# Mutational analysis of a minibinder designed against FeaR

FeaR is a transcriptional regulator of the Enterobacterales, and the sequence used here may represent a single domain of it. The site addressed was largely helical, with adjoining loops, and combined aromatic and aliphatic side chains with several charged ones.

Target sequence: VGSITRLLQESMNNPALSETESEAALQAMVCLLRPVLHQRESVQPRRERQFQKVVTLIDDNIREEILRPEWIAGETGMSVRSLYRMFADKGLVVAQYIRNRRLDFCADAIRHAADDEKLAGIGFHWGFSDQSHFSTVFKQRFGMTPGEYRRKFR

Starting binder, 94 residues: SKKLKKLIKLIKKLKKKVKEGDFDEAMFIVNEIINILLGDDDPDDELDPEDMKEIIKSLIPVLKEFFNVATDKKERKQLKFHIRFLKRRLKALQ

In silico complex, binder last:
């Protein structure tokens, strides 16, 4: 058992908080699993950092027409195959994720729009070039049209 | 439309790769097709609802065939997810 495992065990054995028998068993389990958990933590933070890098890139470029799987893969140093797998492992589809993020930005813009600001421009600002299509996919995601959304959340 | 032509070509390629047993490439093609169907990157090249219905109707049997021959647990899970999603999408279009 490594010195880090020992330190965790010592902190969990705080006398002021008398441990139950089940907590003692939990401490023992943590000690036995520490090498596996340490390895998982190293891999998980790297993979999670890579995913967050992709998500950040998407958000930073959400309005751009070039925001496509091939471009994202190139910018983040991975293959398109790896990008698809990364999102599939999380139960996501890259293209749908991008659409949903654009719609999220639209919804936020609607909530913060001035009372006289027209909704038609919001879809165009966030990468939708067809107002009818924008309204349709907005309704699919939020259960109501952009106009209904404004009325409800303003 | 350019998107329609690309999807038809990809579905034909998918059928071939499933038949050949190249399941890694087949799964990559599935993901490519699904990302095209759900993408909004070119609103001017959108499929109309009838073309969308026909593509989905063509795609579902190919995915079911792939699912029936795939042995990898992760691939089977992803295929099942896509089949369910496409069936829901098809119902919404009708």
């Amino acid at each position: 058992v490594g010195s880090i495992t020992r330190l965790l065990q010592e902190s969990m054995n705080n006398p002021a908080l008398s441990e139950t028998e089940s907590e003692a068993a939990l401490q023992a389990m943590v000690c036995l699993l520490r090498p596996v958990l340490h390895q998982r933590e190293s891999v998980q933070p790297r993979r999670e950092r890579q995913f967050q890098k992709v998500v950040t890139l998407i958000d930073d470029n959400i309005r751009e027409e070039i925001l496509r799987p091939e471009w994202i893969a190139g910018e983040t140093g991975m293959s398109v195959r790896s990008l698809y797998r990364m999102f599939a492992d999380k139960g996501l589809v890259v293209a749908q994720y991008i659409r949903n993020r654009r719609l999220d930005f639209c919804a936020d813009a609607i909530r913060h729009a001035a009372d006289d600001e027209k909704l038609a421009g919001i879809g165009f600002h966030w990468g939708f070039s067809d107002q009818s299509h924008f309204s349709t996919v907005f309704k699919q995601r939020f259960g109501m049209t952009p106009g209904e959304y404004r009325r409800k959340f303003r | 439309s350019k998107k329609l032509k690309k999807l038809i070509k990809l579905i034909k390629k998918l059928k071939k790769k499933v038949k050949e047993g190249d399941f890694d490439e087949a799964m990559f093609i599935v993901n490519e097709i699904i990302n095209i169907l759900l993408g909004d990157d070119d609103p001017d090249d959108e499929l109309d609802p009838e073309d969308m219905k026909e593509i989905i109707k063509s795609l579902i049997p190919v995915l079911k065939e792939f699912f029936n021959v795939a042995t990898d647990k992760k691939e089977r899970k992803q295929l099942k997810f896509h089949i369910r999603f496409l069936k829901r999408r098809l119902k919404a279009l009708q």

The binder's second helix lay along target residues Arg81, Tyr84, Val93 and Ala95. The acidic loop after it faced the target's Arg68, Arg99 and His133, and its fourth helix met the target's Ala88.

All structures were models, and calculation rather than experiment decided whether binding rose, fell or held steady. Each design was made from, and compared with, the best one so far, called the parent. All mutations were in the binder.

## Design 1. Positions 40 and 44

The mutations p.Asp40Glu and p.Asp44Asn, both in the loop, left predicted binding essentially unchanged. Glu40 kept the aspartate's salt bridge to target Arg99 and hydrogen bond to target His133, suggesting that either length of acid could serve. Position 44 had no stable contact before or after. A backbone hydrogen bond from binder Asp24 to target Arg81 disappeared without evident cost. The starting design remained the parent.

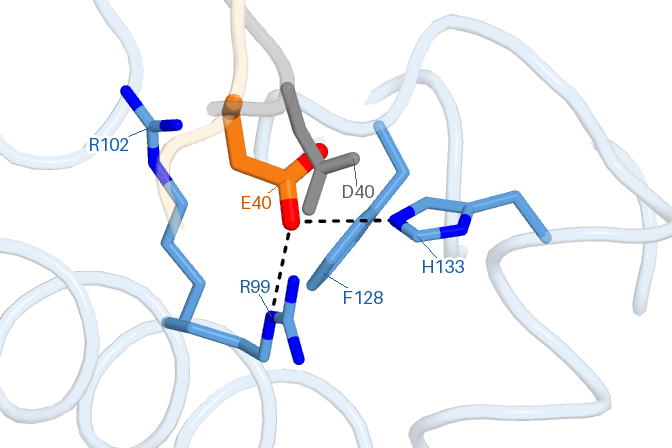
The p.Asp40Glu site near target Arg99, Arg102, Phe128 and His133, with the old side chain gray, the new one orange and target residues blue. Throughout, dashed lines are the polar contacts of just the one model drawn; the text counts only contacts that most of the models share.

## Design 2. Positions 25 and 28

Combining p.Glu25Asp and p.Phe28Leu in helix 2 gave a poorer predicted binder, which was discarded. In the parent, Glu25 formed a salt bridge with target Arg81, while Phe28 rested against target Val80, Arg81 and Tyr84. The variant could not be placed reliably on the target. A shorter acid may have fallen short of the arginine, or leucine may have covered less surface than the ring.

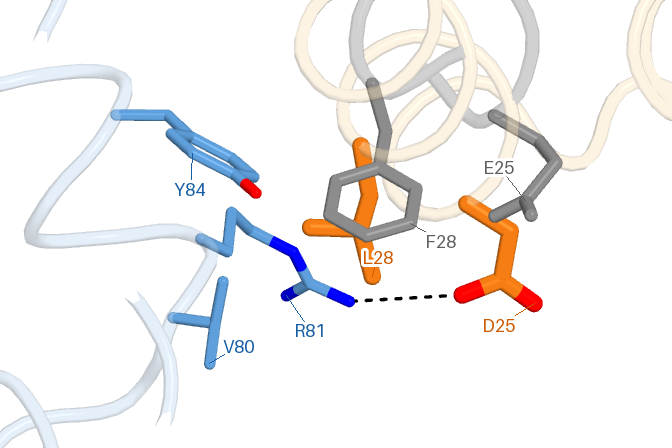
The p.Phe28Leu and p.Glu25Asp sites beside target Val80, Arg81 and Tyr84.

## Design 3. Positions 31, 41 and 81

The calculation disfavored p.Asn31Ile, p.Asp41Glu and p.Phe81Ser together, and the parent was kept. Asn31 in helix 2 had lain against target Tyr84, Asp41 in the loop had paired with target Arg68, and Phe81 in helix 4 had grazed target Gly91 and Val93. With no dependable model of the complex, the effects of a branched side chain, a longer acid and a missing ring could not be separated.

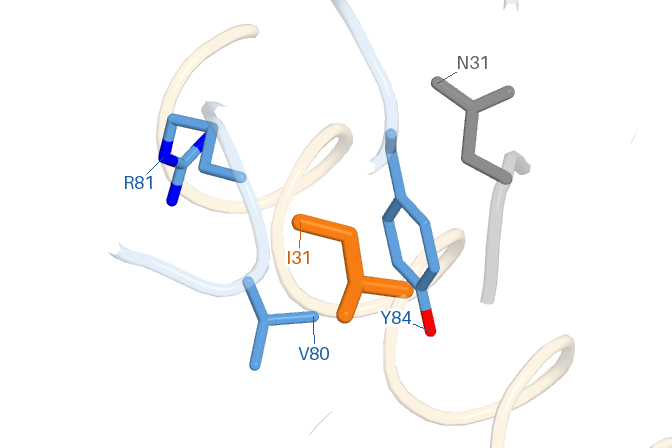
The p.Asn31Ile site, overlaid on the parent's pose, with target Val80, Arg81 and Tyr84.

## Design 4. Positions 38, 39 and 78

With p.Leu38Ala, p.Gly39Asp and p.Gln78Glu, the modelled interaction became weaker and its geometry uncertain. Leu38, at the end of helix 2, had covered target Val93 and Gln96, which alanine would struggle to reach. The other mutations put negative charge where Gly39 had brushed target Ala95 and Gln78 had met target Ala88, neither an obvious partner for an acid. None was retained.

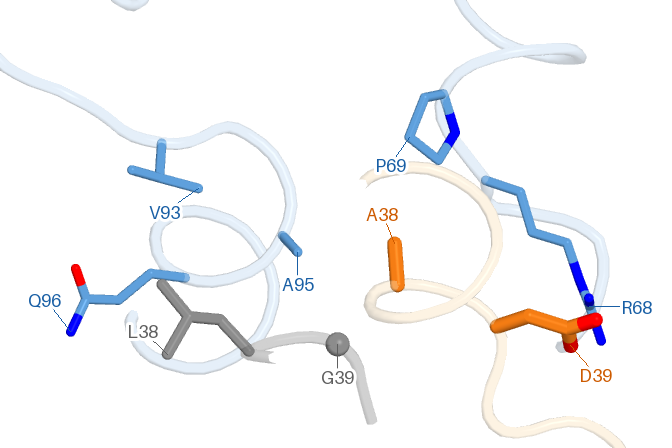
The p.Leu38Ala and p.Gly39Asp sites, overlaid on the parent's pose, with target Arg68, Pro69, Val93, Ala95 and Gln96.

## Design 5. Positions 38 and 81

The predicted effect of p.Leu38Arg with p.Phe81Leu was negative, so the parent stood. No binding mode emerged clearly. Arginine replaced a nonpolar contact to target Val93 and Gln96 with a positive charge near target Arg99, plausibly a poor exchange. Leucine at 81 also reduced a side chain that had only skimmed target Gly91 and Val93.

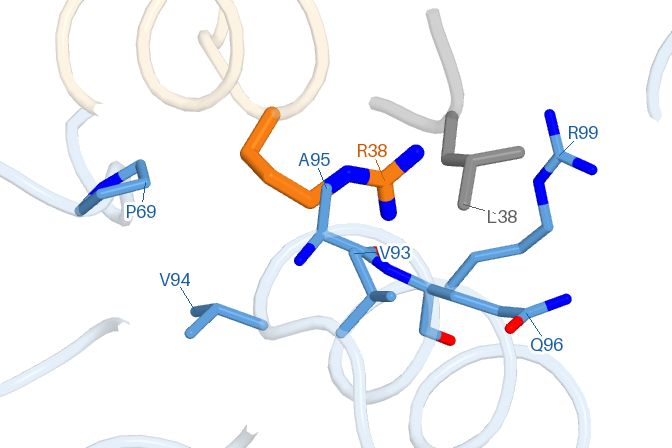
The p.Leu38Arg site, overlaid on the parent's pose, with target Pro69, Val93, Val94, Ala95, Gln96 and Arg99.

## Design 6. Positions 35 and 46

The design carrying p.Asn35Lys and p.Glu46Leu was a much poorer predicted binder and was dropped. Asn35 in helix 2 had fitted against target Tyr84 and Ala95, hydrogen bonding to the latter's backbone, an arrangement that a long, charged lysine would be unlikely to reproduce. Glu46 in the loop had hydrogen bonded to target His133 but sat near the like charge of target Asp130. Leucine could offer neither that bond nor that repulsion, and no reliable complex showed which mutation mattered.

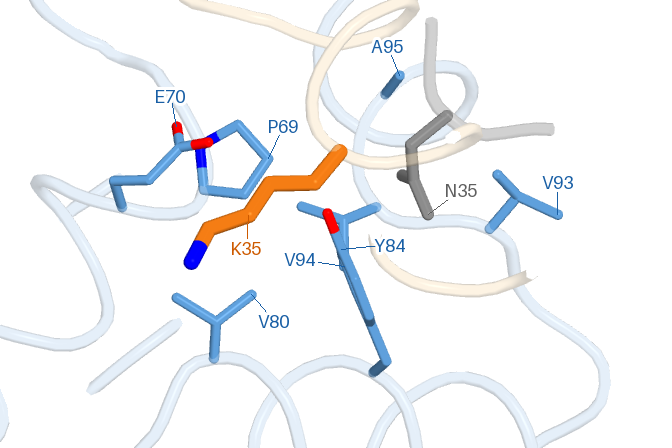
The p.Asn35Lys site, overlaid on the parent's pose, with nearby target residues including Tyr84, Val93 and Ala95.

## Design 7. Positions 43 and 74

Introducing p.Pro43Gly and p.Lys74Ser made no appreciable difference to the modelled interaction. The loop gave up the proline's glancing contact with target Ser129. In helix 4, Ser74 hydrogen bonded to target Asp89, whereas lysine had only approached Asp89 and Arg85. These peripheral changes were either minor or offsetting, and were not carried forward.

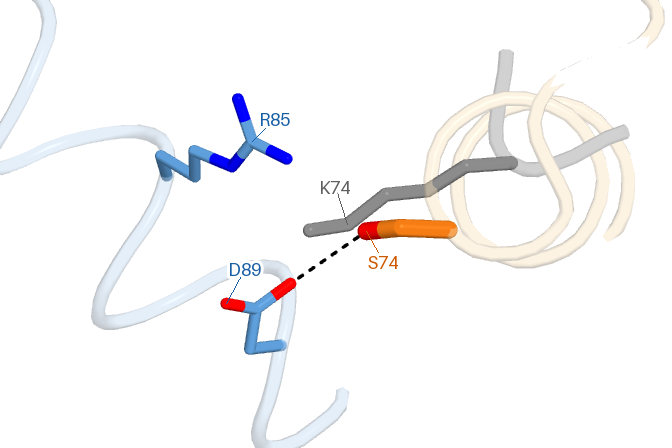
The p.Lys74Ser site with target Arg85 and Asp89.

## Design 8. Position 77

The single mutation p.Lys77Arg was neutral in the calculation. It preserved the charge at a helix 4 position where neither side chain engaged the target consistently. Binder Asp24 again lost its backbone hydrogen bond to target Arg81, suggesting that this bond contributed little. The parent was unchanged.

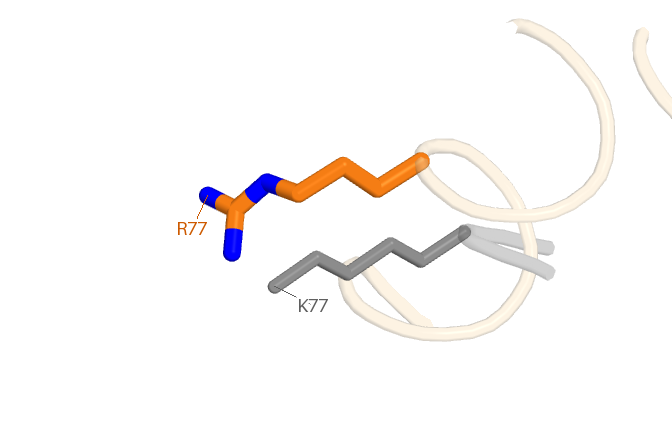
The p.Lys77Arg site, with no target residue close enough to be drawn.

## Design 9. Positions 24 and 43

Together, p.Asp24Ala and p.Pro43Lys weakened the modelled interaction and were rejected. The variant's placement was uncertain, and the old contacts explained little: Asp24 had bonded to target Arg81 through backbone, and Pro43 had scarcely reached target Ser129. One possibility was that removing an acid and adding a base suited this arginine-rich site poorly.

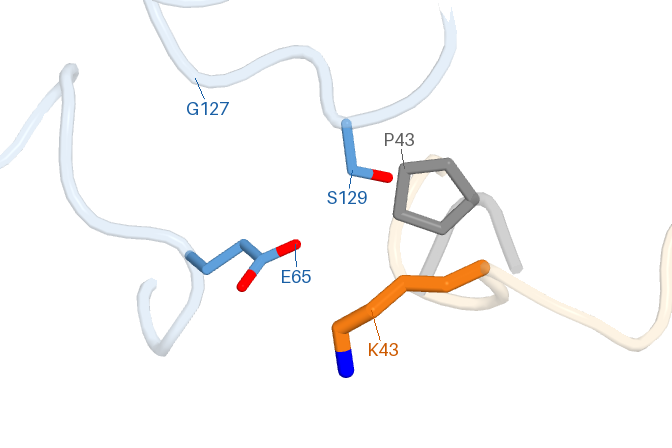
The p.Pro43Lys site with target Glu65, Gly127 and Ser129.

## Design 10. Positions 25 and 41

The pair p.Glu25Gln and p.Asp41Asn had a negative predicted effect and was set aside. Each replaced an acid with an amide of similar shape, removing the charge behind a salt bridge, to target Arg81 and Arg68 respectively. Although no trustworthy complex was obtained, the result suggested that charge mattered at one or both positions.

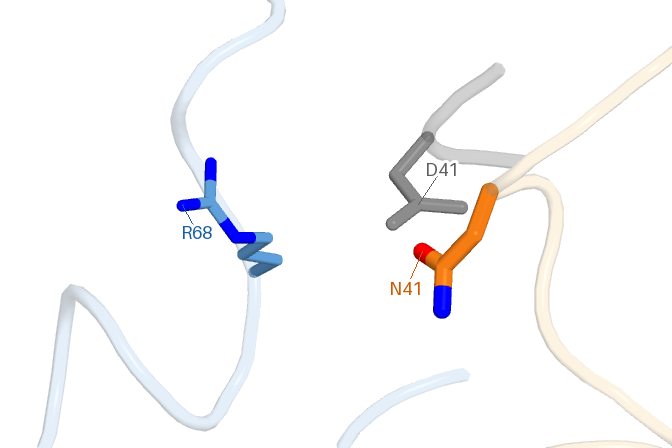
The p.Asp41Asn site with target Arg68.

## Design 11. Positions 28, 35 and 78

The combination of p.Phe28Tyr, p.Asn35Leu and p.Gln78Tyr was strongly disfavored by the calculation, leaving the parent in place. The binding mode was unresolved. Leucine could not make the side-chain hydrogen bond expected of Asn35 at target Ala95. The tyrosines added a hydroxyl near target Val80, Arg81 and Tyr84, and bulk beside target Ala88. Both designs altering Asn35 had fared very poorly, which implicated it without isolating it.

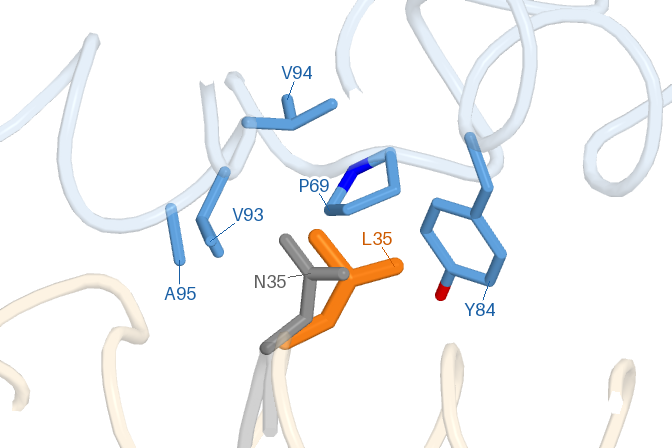
The p.Asn35Leu site, overlaid on the parent's pose, with target Pro69, Tyr84, Val93, Val94 and Ala95.

## Design 12. Positions 28 and 41

Under p.Phe28Met and p.Asp41Asn, the modelled interaction became much weaker, and neither mutation was kept. No convincing complex was found. Asn41 again lacked the charge to pair with target Arg68, while flexible methionine replaced the ring against target Val80, Arg81 and Tyr84. The larger decline than in design 10, which shared Asn41, hinted that the ring was hard to replace.

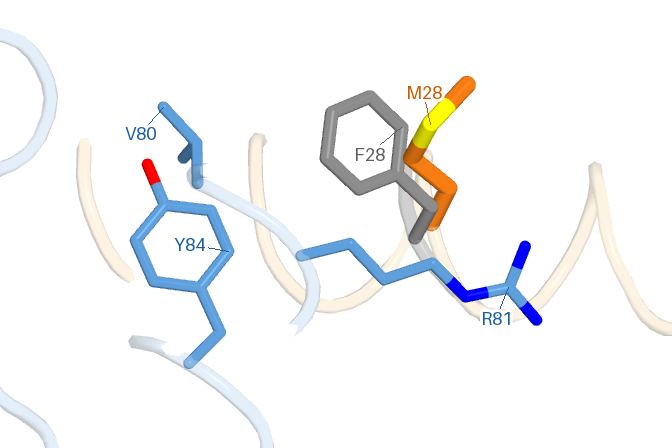
The p.Phe28Met site with target Val80, Arg81 and Tyr84.

## Design 13. Position 82

On its own, p.His82Tyr produced a better predicted binder, which became the parent. The histidine in helix 4 had made no lasting contact, whereas tyrosine lightly touched target Ala88 and Val93. Nearby, binder Phe85 came to rest against target Gln96. The larger ring may have helped seat the helix against this mostly nonpolar surface.

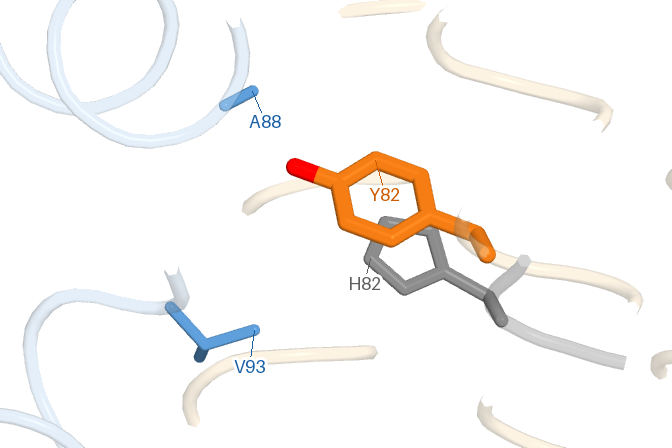
The p.His82Tyr site with target Ala88 and Val93.

## Design 14. Positions 46 and 78

The calculation favored p.Glu46Leu with p.Gln78Tyr, and both passed into the next parent. Glu46 had by now only skimmed target His133; leucine sat against it and brought no negative charge toward target Asp130. Tyr78 kept the contact with target Ala88 and extended to Asp89, forming a hydrogen bond. Binder Glu32 also gained contact and a hydrogen bond with target Tyr84.

These mutations had appeared separately in designs 6 and 11. Those declines therefore probably arose from the accompanying mutations, although the parent had since changed.

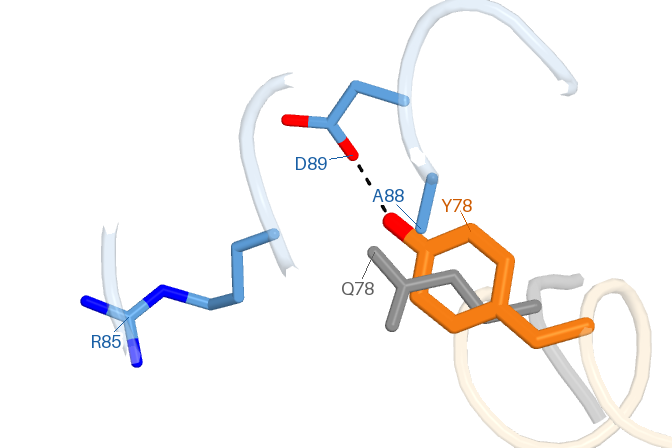
The p.Gln78Tyr site with target Arg85, Ala88 and Asp89.

## Design 15. Positions 7 and 34

The exchanges p.Leu7Ile and p.Ile34Leu strengthened the modelled interaction and were adopted. Position 7, in helix 1, stayed clear of the target, and Leu34 in helix 2 met target Val93 as isoleucine had. Elsewhere, binder Tyr82 settled more fully on Val93, and binder Arg89 hydrogen bonded to target Gln140. The mutated residues' own contacts did not explain the gain, which may have reflected subtle repacking.

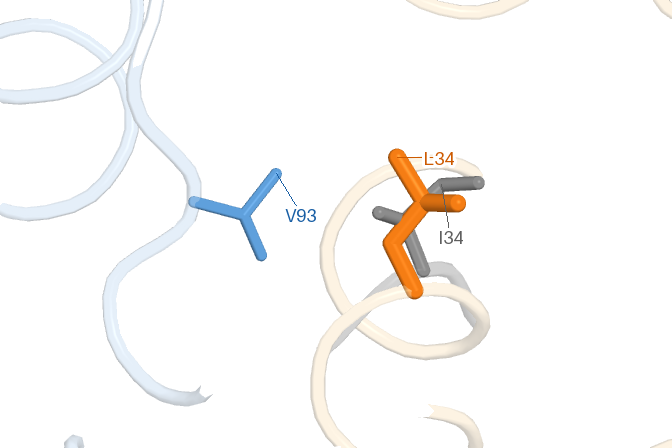
The p.Ile34Leu site with target Val93.

## Design 16. Positions 81, 85 and 92

Three helix 4 mutations, p.Phe81Val, p.Phe85Leu and p.Ala92Leu, had a positive predicted effect and defined a new parent. Val81 maintained the contact that phenylalanine had by then made with target Gly91. Leu85 only grazed target Val93 and Gln96, where Phe85 had leaned on Gln96. Leu92 reached target Gln140, which alanine had not.

Contacts shifted elsewhere too. Binder Asp41 took over the salt bridge to target Arg99 from Asp40, and both touched and hydrogen bonded to target His133. Binder Leu38 lost its contact with target Val93 and a backbone hydrogen bond to Arg99. Smaller side chains may have let the helix resettle, but no single mutation could be credited.

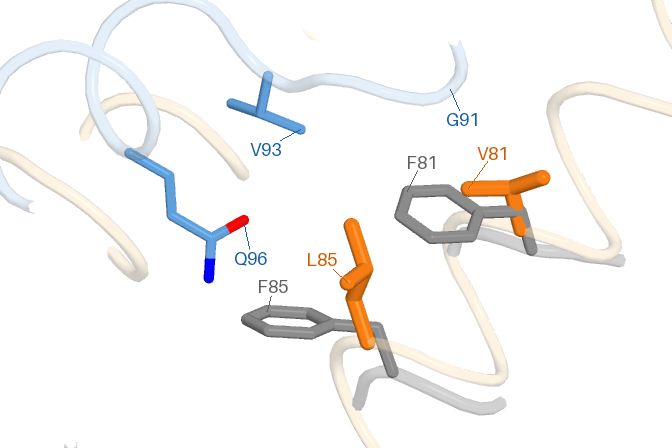
The p.Phe81Val and p.Phe85Leu sites with target Gly91, Val93 and Gln96.

## Design 17. Position 46

Predicted binding held steady with p.Leu46Arg, and leucine was retained. Arginine preserved the contact with target His133 and added a salt bridge to target Asp130, but binder Asp41 lost its bridge to target Arg99. The gain and loss may have cancelled.

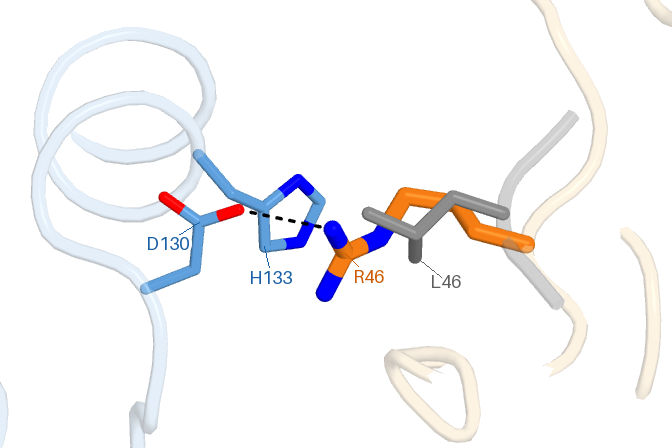
The p.Leu46Arg site with target Asp130 and His133.

## Design 18. Positions 31 and 38

With p.Asn31His and p.Leu38Gln, the design was a far poorer predicted binder and was not adopted. It took a different pose. His31 touched target Val30, Ala88 and Val93 as well as the asparagine's partner Tyr84, and hydrogen bonded to the backbone of target Leu92. Gln38 left the leucine's place on target Gln96, lay against target Ala95 and Arg99, and hydrogen bonded to target Glu23 and Arg99. These new contacts apparently did not compensate for disturbing the original fit of helix 2.

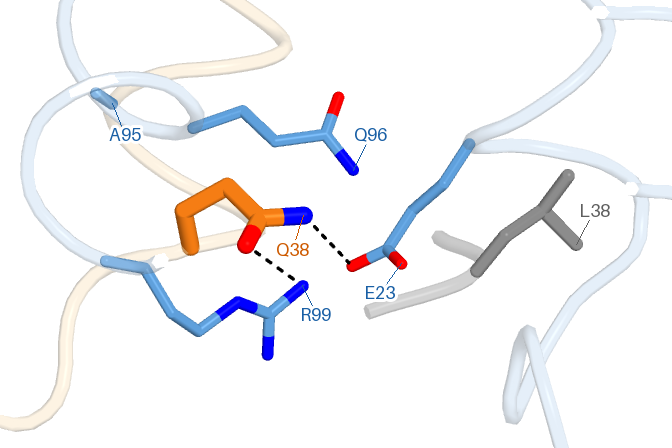
The p.Leu38Gln site, with the parent binder overlaid on the new pose, beside target Glu23, Ala95, Gln96 and Arg99.

## The best design and the preferences of FeaR

Design 16 was the best overall, a far better predicted binder than the starting design, with a confidently modelled interface. It carried p.Leu7Ile, p.Ile34Leu, p.Glu46Leu, p.Gln78Tyr, p.Phe81Val, p.His82Tyr, p.Phe85Leu and p.Ala92Leu.

Final sequence: SKKLKKIIKLIKKLKKKVKEGDFDEAMFIVNEILNILLGDDDPDDLLDPEDMKEIIKSLIPVLKEFFNVATDKKERKYLKVYIRLLKRRLKLLQ

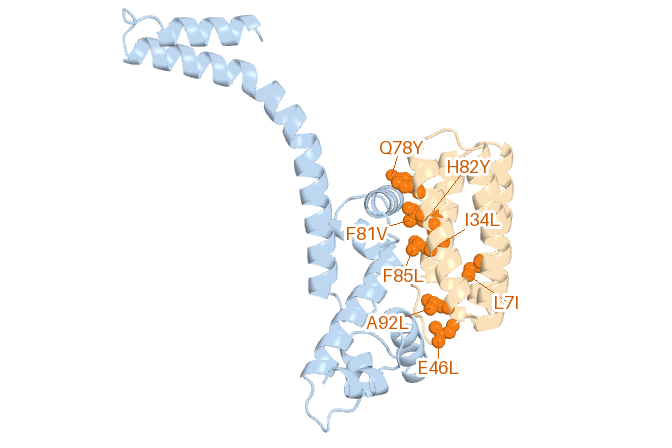
The final complex, with the target pale blue, the binder pale orange and side chains that differ from the start as orange spheres.

The predictions favored preserving the central contacts of binder helix 2: phenylalanine at 28 against target Arg81 and Tyr84, small amides at 31 and 35 against Tyr84, the hydrogen bond from 35 to target Ala95, and leucines at 34 and 38 on target Val93 and Gln96. They also favored acids at binder positions 25, 40 and 41, which finally paired with target Arg81, Arg68 and Arg99 respectively. Binder position 46 accepted leucine or arginine against target His133.

In helix 4, the calculation favored tyrosine at 82 on target Val93 and, in combination with other mutations, tyrosine at 78 beside target Ala88 and Asp89 and aliphatic residues at 81, 85 and 92, the last reaching target Gln140.

The changes to avoid, on these predictions, were replacing binder Phe28, Asn31, Asn35 or Leu38 and neutralizing the acids facing the target's arginines. Each was tested only alongside other mutations, so these cautions remained inferences.